# Shaping a nanobody against a DUF6673 protein

Let's begin with an aspartate. It sits on a helix of our target, a DUF6673 domain-containing protein from the Terrabacteria group, where it brings a negative charge to a site rich in leucine and alanine. Every structure and outcome here was predicted rather than measured, so real binding may differ.

Here is the target, which may be one domain of the protein: MIEINGIKLEADFMDADFIGQYEDATRHLQQHALAQKVKHYDSLKEGYLEQIKVVNLYFNEIFGEGTADKIFAGKEKNLMAHLQAVATLTDWGNAEKKRLNDFTNKYTQRQAAQVQRQKAQMAGLVFHGKK

And here is the starting nanobody: QVQLQESGGGLVQPGGSLRLSCAASGSTLSSFMIGWYRQAPGKQREQVATIFINFFFAYADSVKGRFTISRDNAKNTVYLQMNSLKPEDTAVYYCNAKSLSEKDPGPTSWGQGTQVTVSS

Modelled complex:
Amino acid sequence: MIEINGIKLEADFMDADFIGQYEDATRHLQQHALAQKVKHYDSLKEGYLEQIKVVNLYFNEIFGEGTADKIFAGKEKNLMAHLQAVATLTDWGNAEKKRLNDFTNKYTQRQAAQVQRQKAQMAGLVFHGKK
Amino acid sequence: QVQLQESGGGLVQPGGSLRLSCAASGSTLSSFMIGWYRQAPGKQREQVATIFINFFFAYADSVKGRFTISRDNAKNTVYLQMNSLKPEDTAVYYCNAKSLSEKDPGPTSWGQGTQVTVSS
Repeated sequence: MIEINGIKLEADFMDADFIGQYEDATRHLQQHALAQKVKHYDSLKEGYLEQIKVVNLYFNEIFGEGTADKIFAGKEKNLMAHLQAVATLTDWGNAEKKRLNDFTNKYTQRQAAQVQRQKAQMAGLVFHGKK
Repeated sequence: QVQLQESGGGLVQPGGSLRLSCAASGSTLSSFMIGWYRQAPGKQREQVATIFINFFFAYADSVKGRFTISRDNAKNTVYLQMNSLKPEDTAVYYCNAKSLSEKDPGPTSWGQGTQVTVSS
């Protein structure tokens, strides 16, 4: 669950369908960015509107058709508002990745500690100070 | 807060090339707007190039077609490839980073700068 411009969006990083949509949309955003790198625009307005269009597609692909209309109501042609929304979603995704990595690391540490106790016991080390 | 370190400056002849690096530590740059700026003696600092994620690029008119900004997220580093250098490109070049997140707008972080000198 994230909130952008007062609009609550259903987001579950641990749901396979959601994360698939998020990954696909992020890849498409990056592909558009690479195409724009070589593109020449006749005006700043034209460039702004193209980037806004790409961000709108990004949010609609993740959260469903009509989402961009809701979150950008009153700011439809404001580039900075769109870039800020992408940054908010990016920060959320990074925090969720960290949470998953932290969970996985805890599990791995428990496995490693158990293996080390077994190795010490097999090597004939007696651990008298068990606490 | 992110710390930035520029490198890659130096002395080159007109028409030459340099690649500047802006390495970040303390935070990942994934949601930051990153810019290269330059300041010649007696002049105000001016924007040269800006990148946000990998999909938004902006260049000063004086460097379009000659300079290219890019990002390597695995190295947490932003680059400025400078080609066809001119004496008027002589300046101290700075990178900066600014978080665009609404929930945690941070102050702009600046590097210490790297000198680029283009002389005939």

Both chains are numbered sequentially, without an antibody scheme. Our aspartate, target D91, was hydrogen-bonded to binder S31 in CDR1 and S101 in CDR3, while CDR2 laid four phenylalanines against the target's helices. Each design was compared with its parent sequence, the best found up to that point.

## 1. S31Q/S101I

S31Q/S101I probably impaired binding. These were the two serines bonded to target D91, and without them no reliable pose emerged. Glutamine is longer and isoleucine has no hydroxyl, so either could have upset that pairing.

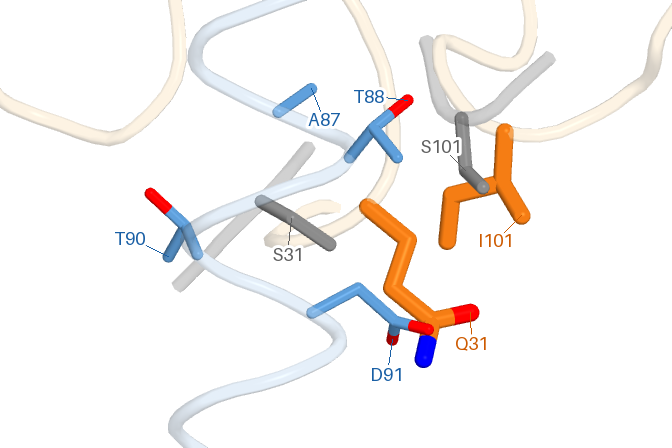
S31Q/S101I near target A87, T88, T90 and D91, with old side chains in gray, new ones in orange and target residues in blue. Here and below, any dashes link polar atoms that lie close in one sampled model; the description keeps to bonds found in a majority of the models.

## 2. F55H/F56L

Scoring of F55H/F56L against the target placed it below the parent sequence. In CDR2, F55 had rested on target L29, A33, V55 and L83, and F56 on target Q51 and L79. The variant's placement was uncertain, but a polar histidine and a smaller leucine plausibly covered this greasy patch less well.

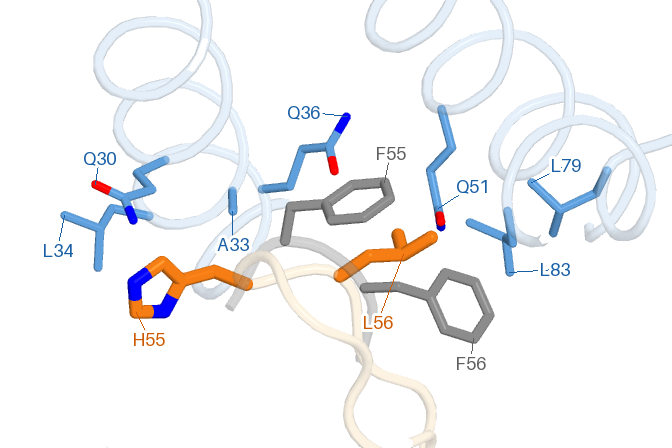
F55H/F56L laid onto the parent's pose, near target A33, Q51, L79 and L83.

## 3. L100E/K103R

L100E/K103R made predicted binding stronger. In CDR3, L100 had covered target M80, L83 and Q84, whereas glutamate reached only Q84, adding a hydrogen bond. K103 had had no lasting partner, but arginine lay against target T88, D91 and W92, forming a salt bridge with D91 and a hydrogen bond to its backbone.

Nearby, binder E102 gained a bond to the backbone of target N5, and S31 traded its bond to D91 for packing. Arginine's flat, charged tip suits an aspartate beside a tryptophan, though this design alone could not divide the credit. Both mutations entered the parent sequence.

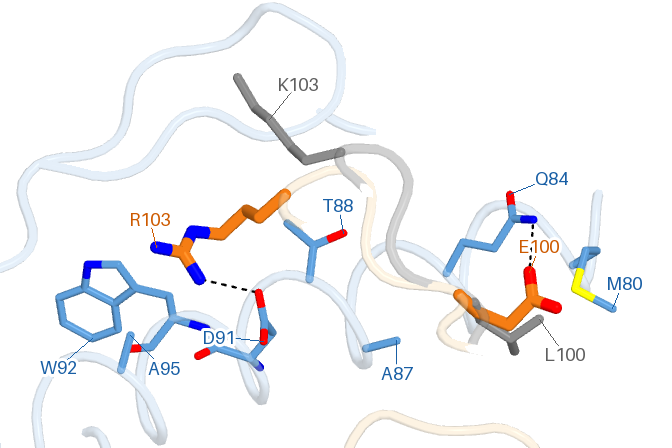
L100E/K103R among target M80, Q84, T88, D91 and W92.

## 4. F56Y

F56Y probably impaired binding severely. Binder F56 had been nestled against target Q51, L79 and L83, and one added hydroxyl left no convincing pose. Perhaps this largely nonpolar spot offered the hydroxyl neither room nor a partner.

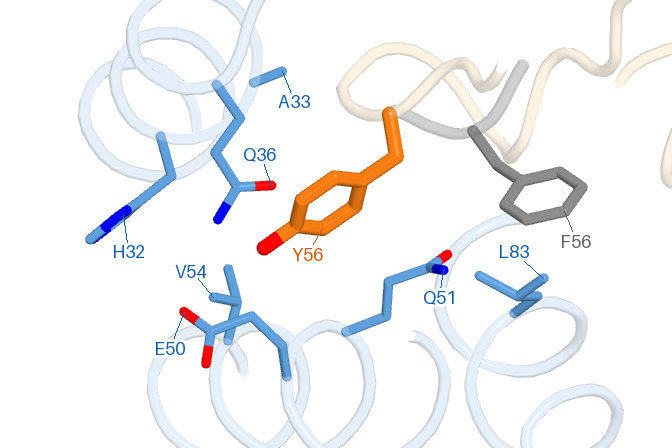
F56Y with target Q36, Q51, V54 and L83.

## 5. I53Q/A58R

Scoring of I53Q/A58R placed it far above the parent sequence. In CDR2, I53 had leaned on target V86, and glutamine instead hydrogen-bonded to target T90. A58 had made no steady contact, and arginine only grazed target L44 and Y48.

The binder's rings also rearranged their contacts: F52 and F55 picked up target V86, F55 swapped packing on Q51 for a backbone hydrogen bond and left V54, and F56 left Q51. The new bond to T90 is a tempting explanation, but neither mutation was tested alone. Both were carried forward.

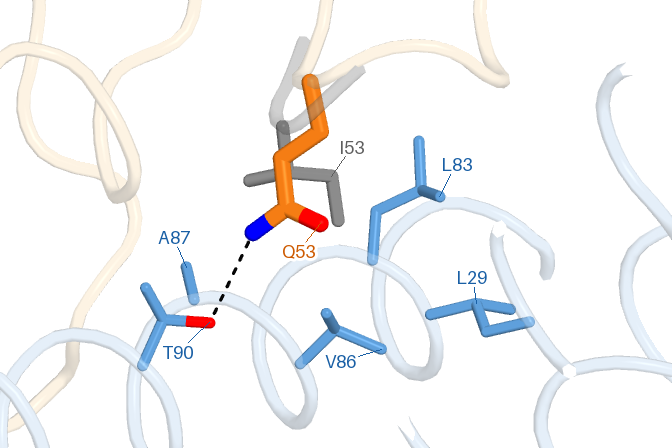
I53Q beside target L83, V86, A87 and T90.

## 6. F57P/D104N

F57P/D104N made predicted binding much weaker. Binder F57 had packed against target K37, while D104 had only brushed target D91. With no trustworthy pose, I can only suggest that proline removed the ring's contact and strained CDR2. The asparagine may also have contributed.

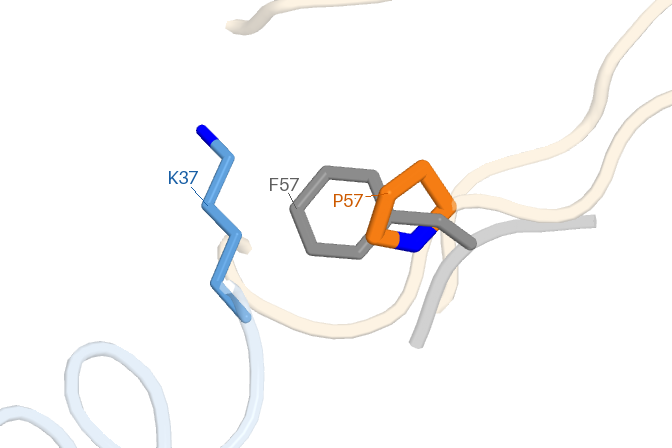
F57P laid onto the parent's pose, next to target K37.

## 7. S101G

S101G probably did serious harm to binding. This CDR3 serine had both touched and hydrogen-bonded to target D91, and the glycine variant could not be placed with confidence. Glycine removes the hydroxyl and loosens the backbone; losing the hydroxyl would also fit design 1.

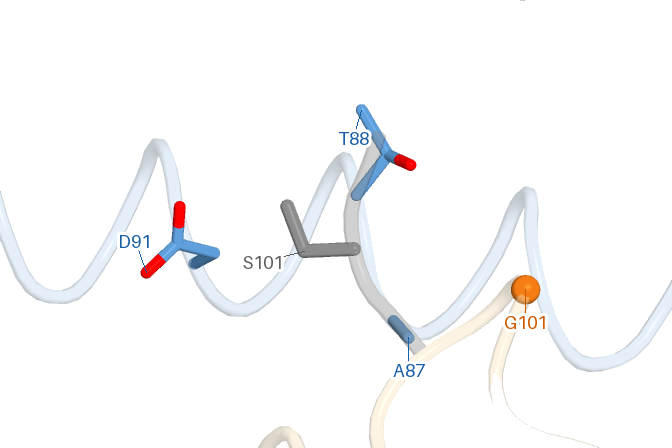
S101G laid onto the parent's pose, by target A87, T88 and D91.

## 8. F52L/F56K

Scoring of F52L/F56K put it far below the parent sequence. Binder F52 had covered target L83, V86 and A87, and F56 target L79 and L83. No dependable pose remained. Shrinking one ring and replacing another with a charge likely spoiled the hydrophobic fit, though their shares are unknown.

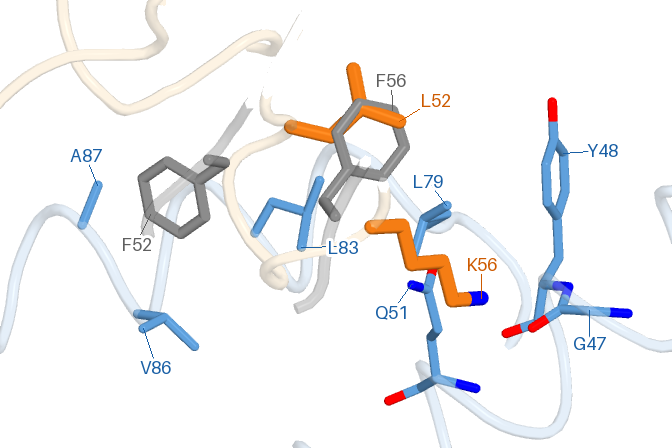
F52L/F56K laid onto the parent's pose, near target L79, L83, V86 and A87.

## 9. S30R

S30R made modelled binding much weaker. In CDR1, S30 had hydrogen-bonded to target N94, and arginine left the complex poorly defined. A long, charged side chain may simply not fit where a short one reached its partner.

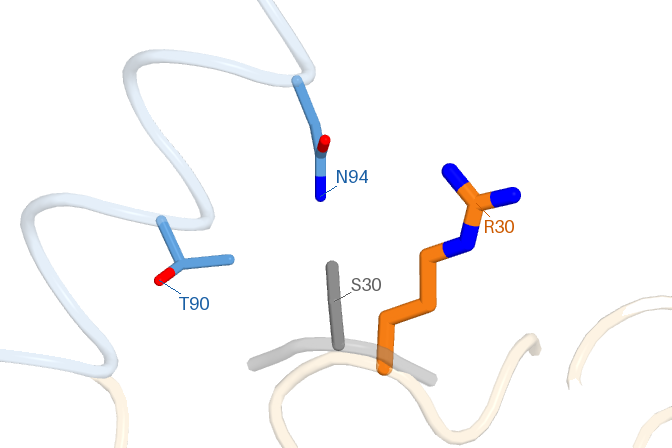
S30R beside target T90 and N94.

## 10. S30K/S31A

S30K/S31A probably impaired binding badly. Binder S30 had held target N94, and S31 had sat against target A87 and D91. Again there was no clear pose to inspect. Lysine echoed the length and charge of the previous arginine, although alanine may have added to the cost.

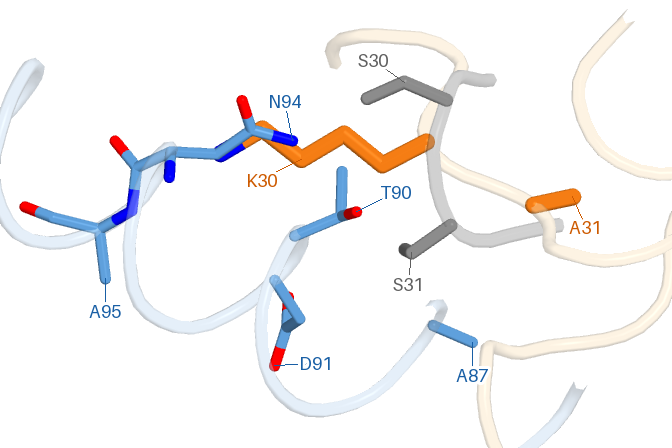
S30K/S31A laid onto the parent's pose, near target A87, D91 and N94.

## 11. E100L

Scoring of E100L placed it above the parent sequence. Returning to leucine gave up the hydrogen bond to target Q84 but restored packing across M80, L83 and Q84. Nonpolar coverage seemed worth more here than that bond, which suggests that arginine had driven the gain in design 3. Leucine was kept.

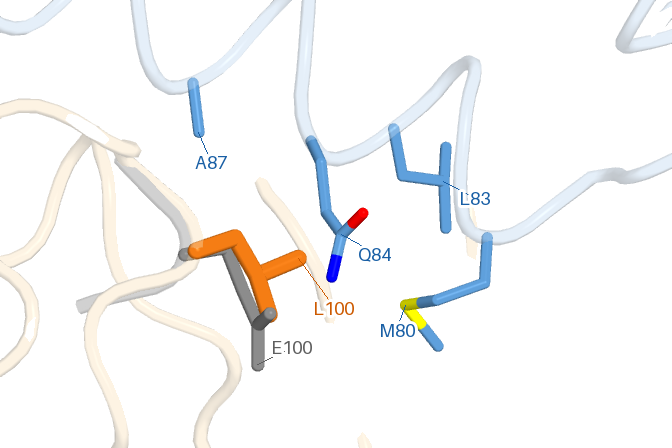
E100L against target M80, L83, Q84 and A87.

## 12. R103S

R103S made predicted binding weaker. Serine still hydrogen-bonded to target D91, but the salt bridge and the packing on T88, D91 and W92 were gone. Binder E102 also lost its bond to target N5 and its packing on T88, and binder D104 came close to the like-charged D91. Arginine apparently supported its neighbours as well as making its own contacts.

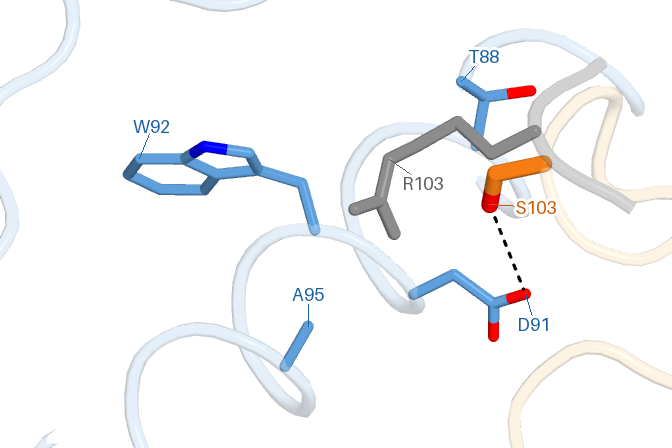
R103S facing target T88, D91, W92 and A95.

## 13. S31G/R58Y

S31G/R58Y probably impaired binding. Where S31 had packed on target A87 and D91, glycine scarcely reached A87. Tyrosine lost R58's faint touch on target L44, while binder M33 gained contact with target M80. The thinner packing in CDR1 may explain the drop, but the two mutations could not be separated.

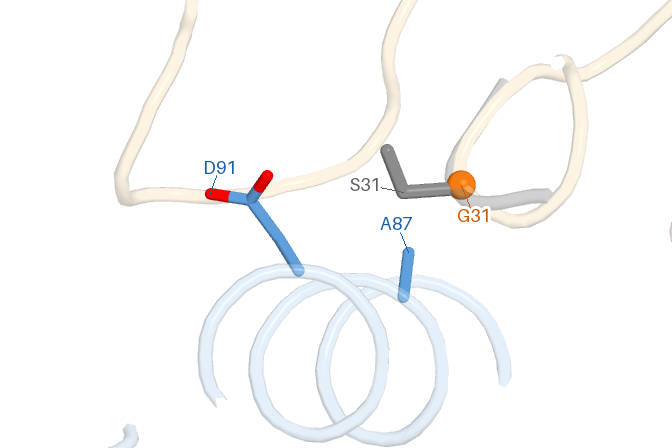
S31G near target A87 and D91.

## 14. N54V/R103Q

Scoring of N54V/R103Q left it far below the parent sequence. In CDR2, N54 had skimmed target Q30 and A33, and valine settled on Q30. Glutamine, however, kept none of R103's contacts, and binder E102 let go of target N5 and T88, although S31 regained its bond to D91. Design 12 makes the missing arginine the likelier culprit, without clearing valine.

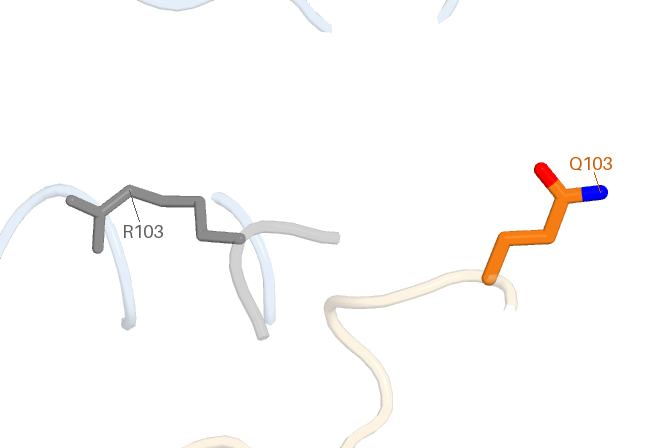
R103Q, with the old binder laid onto the new pose and no target residue close enough to draw.

## 15. S31T

S31T made computed binding weaker. Threonine kept the serine's packing on target A87 and D91 and added T90, so the contacts did not explain the loss.

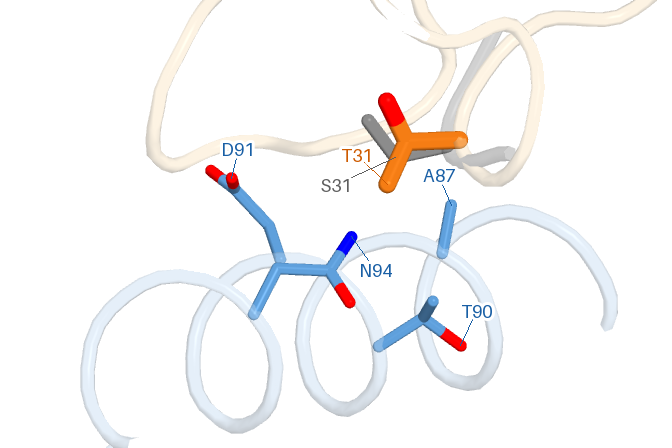
S31T among target A87, T90, D91 and N94.

## 16. S30N/E102S

S30N/E102S probably made little difference to binding. Asparagine preserved the bond to target N94, and both it and binder S31 gained contact with target T90. In CDR3, serine gave up E102's packing on target I4 and T88 and its bond to N5, but kept the backbone bond to T88 and added another hydrogen bond there. Gains and losses may have cancelled, and the parent sequence stayed.

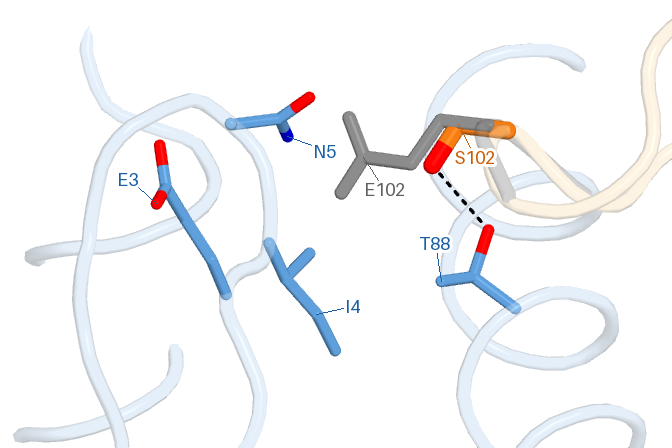
E102S near target E3, I4, N5 and T88.

## What this target wants

The best was design 11, which carried I53Q/A58R/K103R relative to the start. Its modelled interface was confident, and it was predicted to bind far better than the starting nanobody.

Here is its sequence: QVQLQESGGGLVQPGGSLRLSCAASGSTLSSFMIGWYRQAPGKQREQVATIFQNFFFRYADSVKGRFTISRDNAKNTVYLQMNSLKPEDTAVYYCNAKSLSERDPGPTSWGQGTQVTVSS

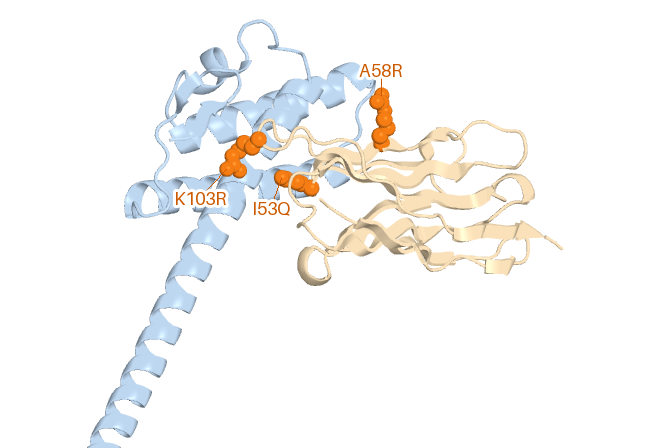
The final complex, with the target in pale blue, the binder in pale orange and side chains that differ from the start as orange spheres.

So what did the predictions favor? First, hydrophobic cover around target L83, supplied by binder F52, F55, F56 and L100, with F57 against target K37. Phenylalanine at 56 and leucine at 100 had direct support, while the other rings were changed only in paired mutations.

Second, they favored surrounding our aspartate, target D91, with serines at binder 31 and 101 and an arginine at 103 that also reached target W92. Along the same helix, they favored a compact polar residue at binder 30 for target N94, and Q53 bonding to target T90, tested only together with R58.

They argued against long, positive side chains at binder 30, a hydroxyl on the ring at 56, glutamate at 100, and giving up the serine at 101 or the arginine at 103. At 31, even the modest step from serine to threonine was predicted to cost binding.